An antibody Fv against a zinc-ribbon domain-containing protein

The starting design was an antibody Fv that sat against a helical surface of a zinc-ribbon domain-containing protein from Atribacterota, held mainly by its heavy-chain loops.

Target sequence: MVLEGEVLKNYWNIFRLKMHLRSLIGEKDQGFLSLGKKAFQLIHDKELEREDLKENVQEILSIEDEIDQVREALHREMGQPPRKQCQSCGKYIDTYARYCPHCGNIQERSKSE

Starting design: VH: QVQLVQSGSELKKPGASVKVSCKASEYLSRKPYMNWVKQAPGQGFEWMGWILRVIGKTTYAQGFTGRFVFSLDTSVSTAYLQISSLKAEDTATYYCANHFKKALAYWGQGTTVTVSS VL: DVVMTQTPPSLPVNPGEPASISCRSSQSLLDSNGDNLLHWYLQKPGQSPQLLIYKASNRFSGVPDRFSGSGSGTDFTLKISWVEAEDVGVYFCSQSNYEPETFGGGTKLEIK

Folding the sequences together gives this model.
């Protein structure tokens, strides 16, 4: 079924975006860990000045913006309507299809989410 | 420092093709979208669209849905703009750019494509 | 497409004087998070654009505090509290609330 190939590609795209998002969240966590270690050492050594952590903070803020962009991309991909089964022939069709492209039978409107 | 470095300017004849490259620094290579922007001589800016690095999905603004192709080579952190069947109206400086907080904040130095017979 | 209208198109000033540039959009730039997705750029001669102000009023990193932005919805203003020789160039507003992102026609700032 040609439409099944499009459904699988969409799931693959969502999977890839979710994995990338997880990676970015891990990078942010490492950024906070690095910031905390650096701040701890500088305070322990009585050498902390306000500019010492600026680079670490900017990196974390950059990662947060990247996370926001990937979440937005993920939302766009997940906003594609899920497939439904034709009420007559059982083949997968677009959720909002009024007619099945395979058997031609009319479909009741799907419930909205 | 944050950098997008584009390929050098090009002089082309009508009907030819050009491929502009945009290499991202390590920091910018994580940015999810690469945008392309056109600036004709003495004119303002036209947003051309973007390519989403993670999945290769593209969006083109209405005036750029034909002869313009965005692509990526993630192994070298490089995005490409290819323009085929060049016309005189394609004479412009082309920029790659990344967002910060919804603004196009990081811009390449620009690549001037001149189409002249 | 959202139309961005800048005024004035040309702005001659003496060094040390204030400057003000207006940008009006054909649709509201206020997003669902309460952010105005209006941005200001300077393109100095022979250079790529540099971001000055994002989301109407936030200065980008490295931008002097003599630059400020204000406004909401459809009407926005960039102010330079005192103009310096290095401020010469073309100023652009842009919006990112709608695709395609669109830019104003520019304001050329010149030293008298």
């Amino acid at each position: 079924m040609v439409l099944e190939g499009e459904v699988l590609k969409n799931y693959w795209n969502i999977f890839r975006l979710k994995m990338h998002l997880r990676s970015l969240i891990g990078e942010k966590d490492q950024g906070f860990l690095s910031l905390g270690k650096k701040a701890f050492q500088l305070i322990h050594d009585k050498e902390l000045e306000r500019e010492d952590l600026k680079e670490n903070v900017q990196e974390i803020l950059s990662i947060e913006d990247e996370i926001d962009q990937v979440r937005e991309a993920l939302h766009r991909e997940m906003g594609q309507p899920p497939r439904k089964q034709c009420q007559s022939c059982g083949k997968y069709i677009d959720t909002y299809a009024r007619y099945c492209p395979h058997c031609g039978n009319i479909q009741e409107r799907s419930k909205s989410e | 420092q944050v950098q997008l470095v584009q390929s050098g300017s090009e002089l082309k004849k009508p009907g030819a093709s050009v491929k502009v490259s945009c290499k991202a620094s390590e920091y910018l290579s994580r940015k999810p979208y690469m945008n392309w922007v056109k600036q004709a001589p003495g004119q303002g800016f036209e947003w051309m669209g973007w390519i989403l690095r993670v999945i290769g999905k593209t969006t083109y603004a209405q005036g750029f849905t034909g002869r313009f192709v965005f692509s990526l080579d993630t192994s070298v952190s490089t995005a490409y703009l290819q323009i085929s069947s060049l016309k005189a109206e394609d004479t412009a400086t082309y920029y790659c750019a990344n967002h910060f907080k919804k603004a196009l904040a990081y811009w390449g130095q620009g690549t001037t494509v001149t189409v002249s017979s | 497409d959202v139309v961005m209208t800048q005024t004035p198109p040309s702005l001659p000033v003496n060094p040390g004087e204030p400057a003000s540039i207006s940008c009006r959009s054909s649709q509201s730039l206020l997003d669902s998070n309460g952010d105005n997705l209006l941005h200001w750029y300077l393109q100095k001669p022979g250079q790529s654009p540099q971001l000055l102000i994002y989301k109407a009023s936030n200065r980008f990193s490295g931008v002097p505090d003599r630059f400020s932005g204000s406004g909401s919805g459809t009407d926005f203003t960039l102010k330079i509290s005192w103009v310096e020789a290095e401020d010469v160039g073309v100023y652009f507003c842009s919006q990112s609330n709608y695709e395609p992102e669109t830019f104003g026609g520019g304001t050329k700032l010149e030293i008298k």

Every structure and binding outcome here came from prediction, not measurement. Binder residues are marked HC or LC for heavy or light chain, target residues carry no prefix, and numbering is sequential along each chain.

In CDR-H1, HC R30 and HC K31 formed salt bridges with an acidic patch comprising E27, E59, D65 and E66. In CDR-H2, HC V54 and HC I55 lay against R16 and L17. Further salt bridges joined HC K57 to E77, HC K102 to E72 and LC E99 to R76. Each mutant was compared with the baseline, the best design up to that point.

The first mutant, HC L52→N, replaced a CDR-H2 leucine that rested on A73. Its predicted binding was judged far worse, and it was discarded. The asparagine only grazed L17 and A73, and H20 exchanged its hydrogen bond with HC R53 for a backbone one with HC R30. A polar amide was probably a poor partner for alanine's methyl group.

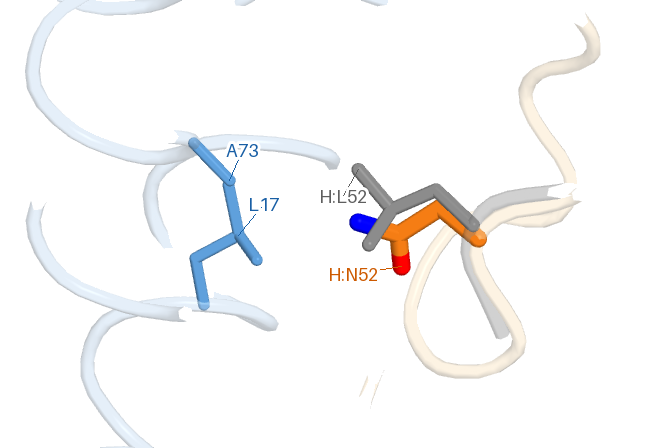
HC L52→N near L17 and A73, with the old binder overlaid on the new pose, the old side chain gray, the new orange and target residues blue. Dashes in these pictures mark polar contacts in a single prediction; some don't hold up in repeat predictions, and the text doesn't count them.

HC K31→H and HC P32→A came together. The lysine had paired with D65 and touched E66, while the proline had lain against E66, Q69 and V70. Modelled binding was stronger than the baseline's, and both replacements were kept. The histidine and the alanine backbone each hydrogen-bonded to E66. HC R30 lost its E66 salt bridge but reached H20, L24 and I63, and HC Y27 left S62. Removing proline frees a backbone NH, which plausibly suited the carboxylate, although neither replacement was tested alone.

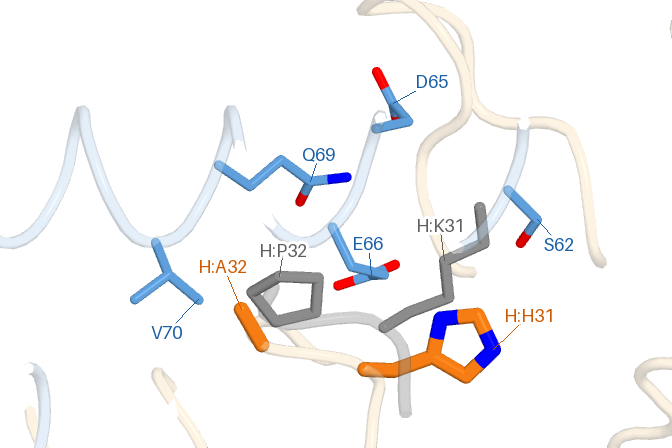
HC K31→H and HC P32→A with S62, D65, E66, Q69 and V70.

HC L52→N was then tried on this new baseline, where the leucine still met A73. The swap was predicted to leave a weaker binder, so leucine stayed. Asparagine again made only glancing contact, and HC R30 came away from E66. Losses in both backgrounds suggested a preference for nonpolar packing here.

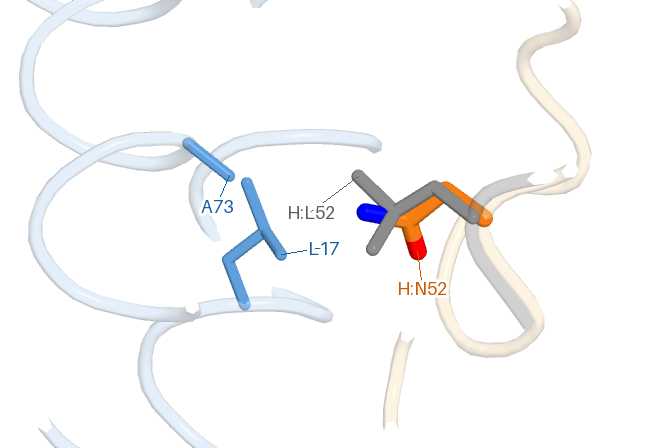
HC L52→N near L17 and A73, with the old binder overlaid on the new pose.

The next mutant combined HC S29→A, at a serine with no stable contact, and HC Y33→R, at a tyrosine lying against Q69. Its computed binding was far worse, and it was dropped. The arginine paired with E72 but approached the positive R76, the pose shifted, and HC R30 lost its backbone bond to H20. Charge repulsion and the missing ring may have outweighed the new salt bridge.

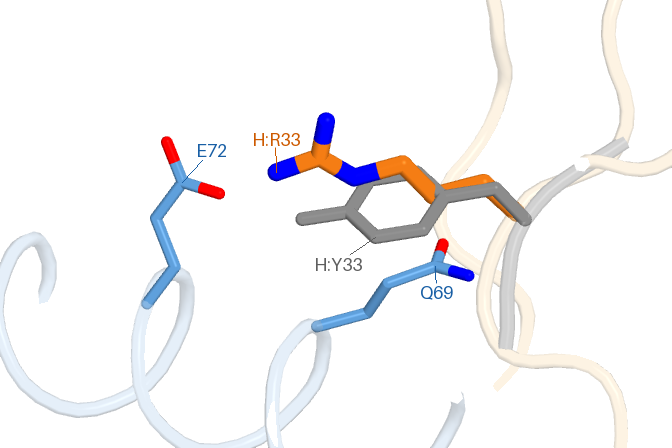
HC Y33→R with Q69 and E72, the old binder overlaid on the new pose.

HC H99→R changed a CDR-H3 histidine that lightly brushed D65, E66 and Q69. Predicted binding was stronger, and this mutant became the baseline. The arginine itself only skimmed D65 and Q69, while the pose moved and HC R30 stopped packing against E66. The contacts did not explain the gain, though positive charge near an acidic surface may have helped.

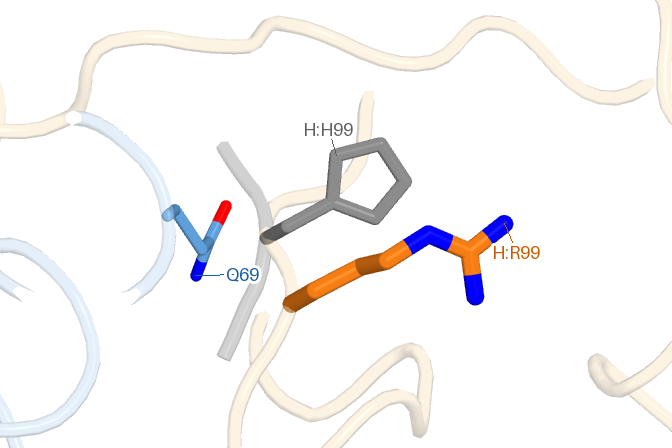
HC H99→R beside Q69.

HC V54→Y was paired with LC N33→T. The valine had nestled against R16, L17 and H20, whereas the asparagine had no lasting partner. The pair gave a weaker binder in the model and was not kept. Tyrosine touched H20 and made a backbone hydrogen bond to R16 but no longer packed against R16 or L17, and the threonine found no partner. The large ring probably fitted less well than compact valine.

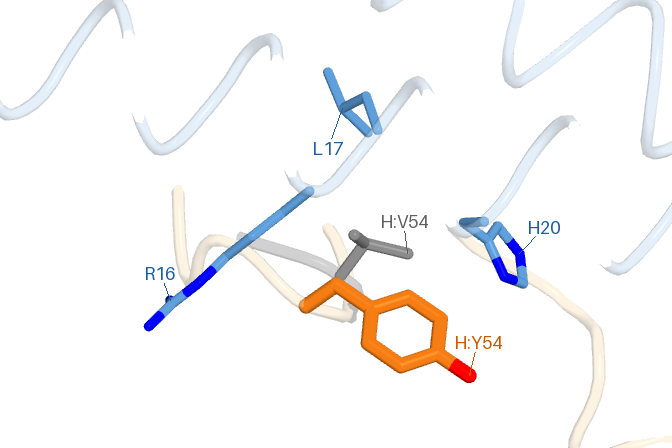
HC V54→Y with R16, L17 and H20.

HC Y27→W and HC F100→V replaced a tyrosine touching E59 and a phenylalanine spread over L61, S62 and D65. Predicted binding was judged worse, and the baseline stood. Tryptophan made no stable contact, and valine scarcely reached D65. The shifted pose gained contacts with R16, A73 and R76 but lost others, including the bond from HC H31 to E66. Lost aromatic packing at either position could have been responsible.

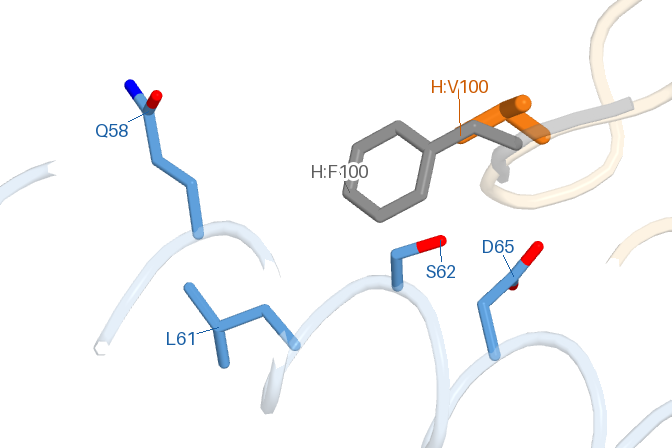
HC F100→V with Q58, L61, S62 and D65.

HC R53→T, at an arginine by then without a steady partner, came with LC S61→I, at a CDR-L2 serine touching Q58. Computed binding was stronger than the baseline's, and both were carried forward. The threonine stayed unengaged, while isoleucine lay against both K54 and Q58. HC Y27 gained packing and a hydrogen bond with E27, although HC E26 neared the like-charged E59 and HC R30 left H20, L24 and I63. Broader nonpolar contact by isoleucine was a plausible cause, but could not be separated from removal of the arginine.

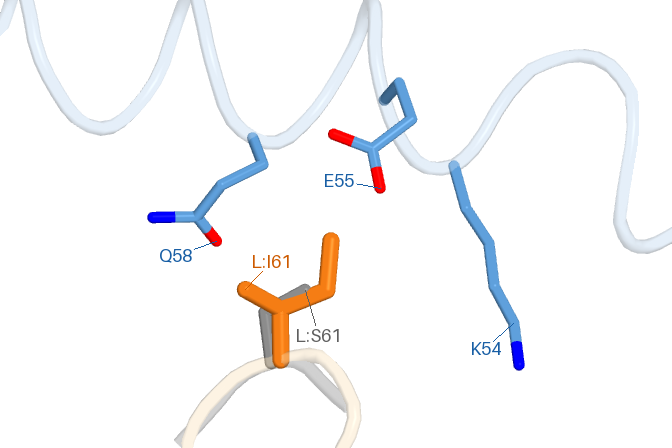
LC S61→I with K54, E55 and Q58.

HC S29→I and HC I55→K followed. The serine now had a backbone hydrogen bond to H20, and HC I55 sat among N13, R16, L17 and E77. The swaps were predicted to leave a far weaker binder and were discarded. No reliable pose emerged, so new contacts could not be read. Lysine may have been repelled by R16, or the new isoleucine may have crowded CDR-H1.

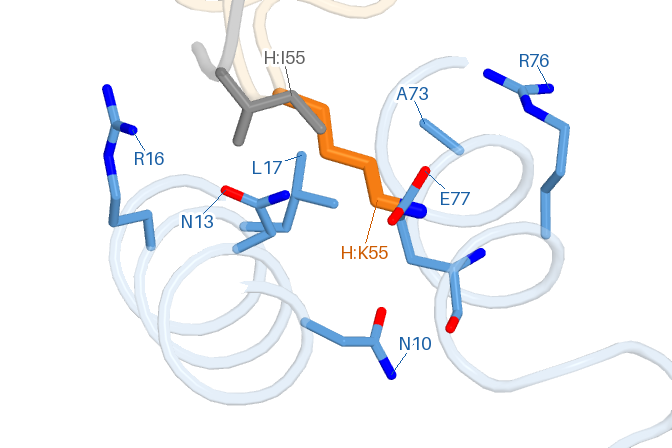
HC I55→K overlaid on the earlier design's pose, with target residues including N13, R16, L17 and E77.

HC S29→A alone altered the same serine, with its backbone bond to H20. Modelled binding was judged about equivalent, and serine was retained. Alanine preserved the bond, so the hydroxyl appeared dispensable. This also pointed to HC Y33→R as the likelier cause of the earlier paired loss, albeit on a different baseline.

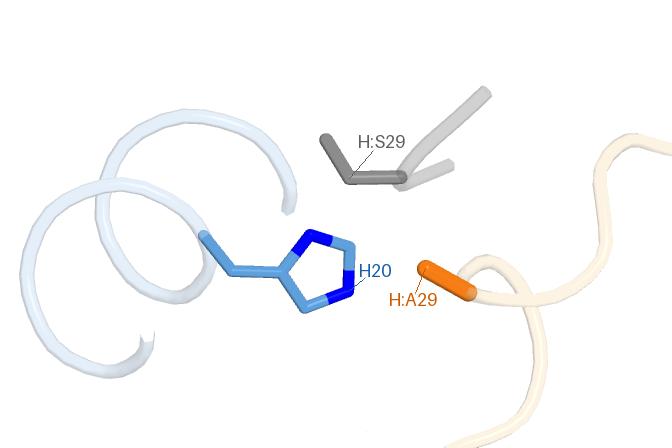
HC S29→A beside H20.

HC A32→R replaced the alanine that touched Q69 and bonded through its backbone to E66. Predicted binding was far weaker than the baseline's, and alanine stayed. Arginine hardly met E66, and as the pose shifted, HC Y27 lost E27 and HC R30 lost its hydrogen bond to S62. There was probably no room for a long side chain so close to the helix.

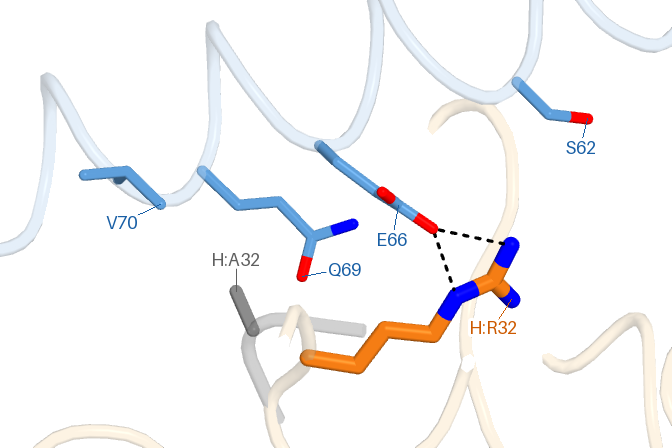
HC A32→R with S62, E66, Q69 and V70.

HC I55→T changed the isoleucine lying among N13, R16, L17 and E77. The swap was expected to leave a roughly equal binder, and the baseline was unchanged. Threonine kept the packing against N13 and L17, suggesting that a smaller, uncharged, branched side chain sufficed.

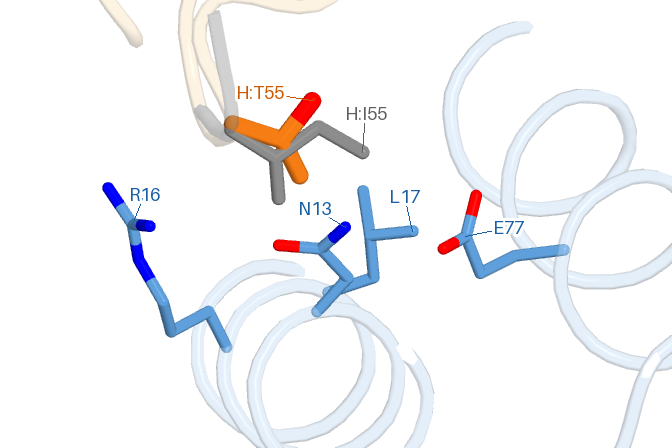
HC I55→T with N13, R16, L17 and E77.

HC A32→V and HC K102→Q altered the alanine at E66 and Q69 and the lysine paired with E72. Computed binding was judged worse, and neither was kept. Valine lay against E66, Q69 and V70 as proline had, without the backbone bond, and glutamine made no lasting contact. HC R30 regained E66 but lost its bond to S62, and HC Y27 left E27. Either the added bulk or the missing E72 salt bridge could have explained the decline.

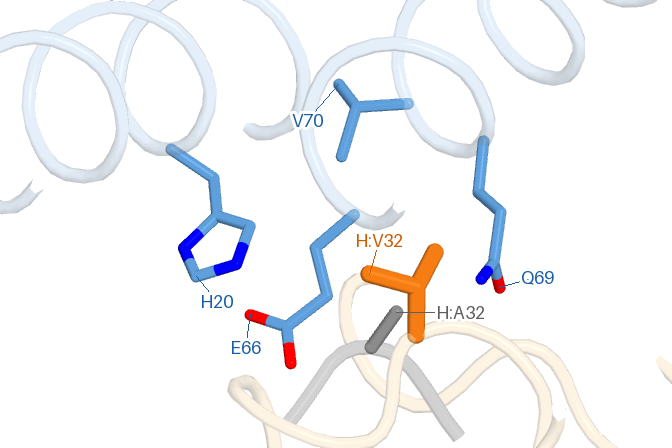
HC A32→V with H20, E66, Q69 and V70.

HC Y106→H replaced a CDR-H3 tyrosine that only brushed Q58 and S62. Predicted binding was about on par with the baseline's, and tyrosine remained. The histidine had no steady contact. HC H31 lost its hold on E66, while HC R30 paired with that glutamate and HC R99 gained a backbone bond to Q69. The position seemed peripheral, and these exchanges may have balanced out.

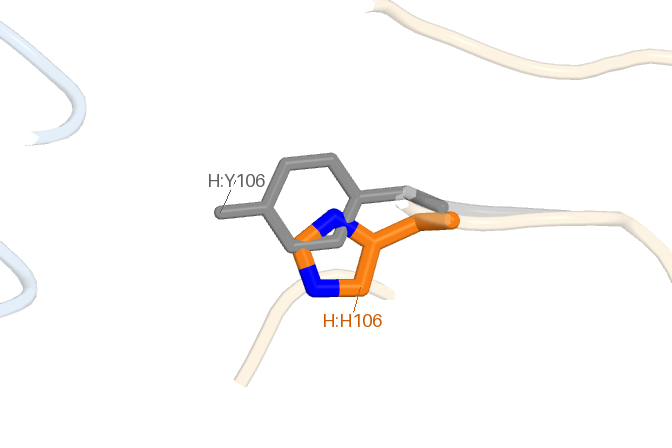
HC Y106→H, with the old binder overlaid on the new pose and no target residue near enough to draw.

The best design carried HC K31→H, HC P32→A, HC R53→T, HC H99→R and LC S61→I. Its interface was modelled with confidence, and its predicted binding was far better than that of the start.

Final design: VH: QVQLVQSGSELKKPGASVKVSCKASEYLSRHAYMNWVKQAPGQGFEWMGWILTVIGKTTYAQGFTGRFVFSLDTSVSTAYLQISSLKAEDTATYYCANRFKKALAYWGQGTTVTVSS VL: DVVMTQTPPSLPVNPGEPASISCRSSQSLLDSNGDNLLHWYLQKPGQSPQLLIYKASNRFIGVPDRFSGSGSGTDFTLKISWVEAEDVGVYFCSQSNYEPETFGGGTKLEIK

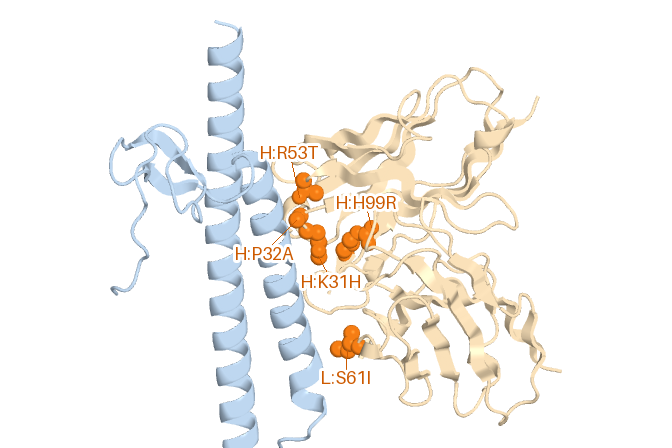
The final complex, with the target pale blue, the binder pale orange and side chains that differ from the start as orange spheres.

Against this target, the predictions favored a CDR-H1 lying close to the acidic helix, with alanine at HC 32 and histidine at HC 31 hydrogen-bonding to E66. In CDR-H2 they favored leucine at HC 52 against A73, and compact, uncharged, branched residues at HC 54 and HC 55 near L17. Arginine was preferred to histidine at HC 99. Paired replacements gave less direct support for tyrosines at HC 27 and HC 33, threonine at HC 53, phenylalanine at HC 100, lysine at HC 102 and isoleucine at LC 61. The predictions argued against asparagine at HC 52, bulk at HC 32 and probably a large ring at HC 54. Despite the target's many acidic residues, positive charge was not welcome everywhere, and mutants that introduced it near R16 or R76 were predicted to bind far worse.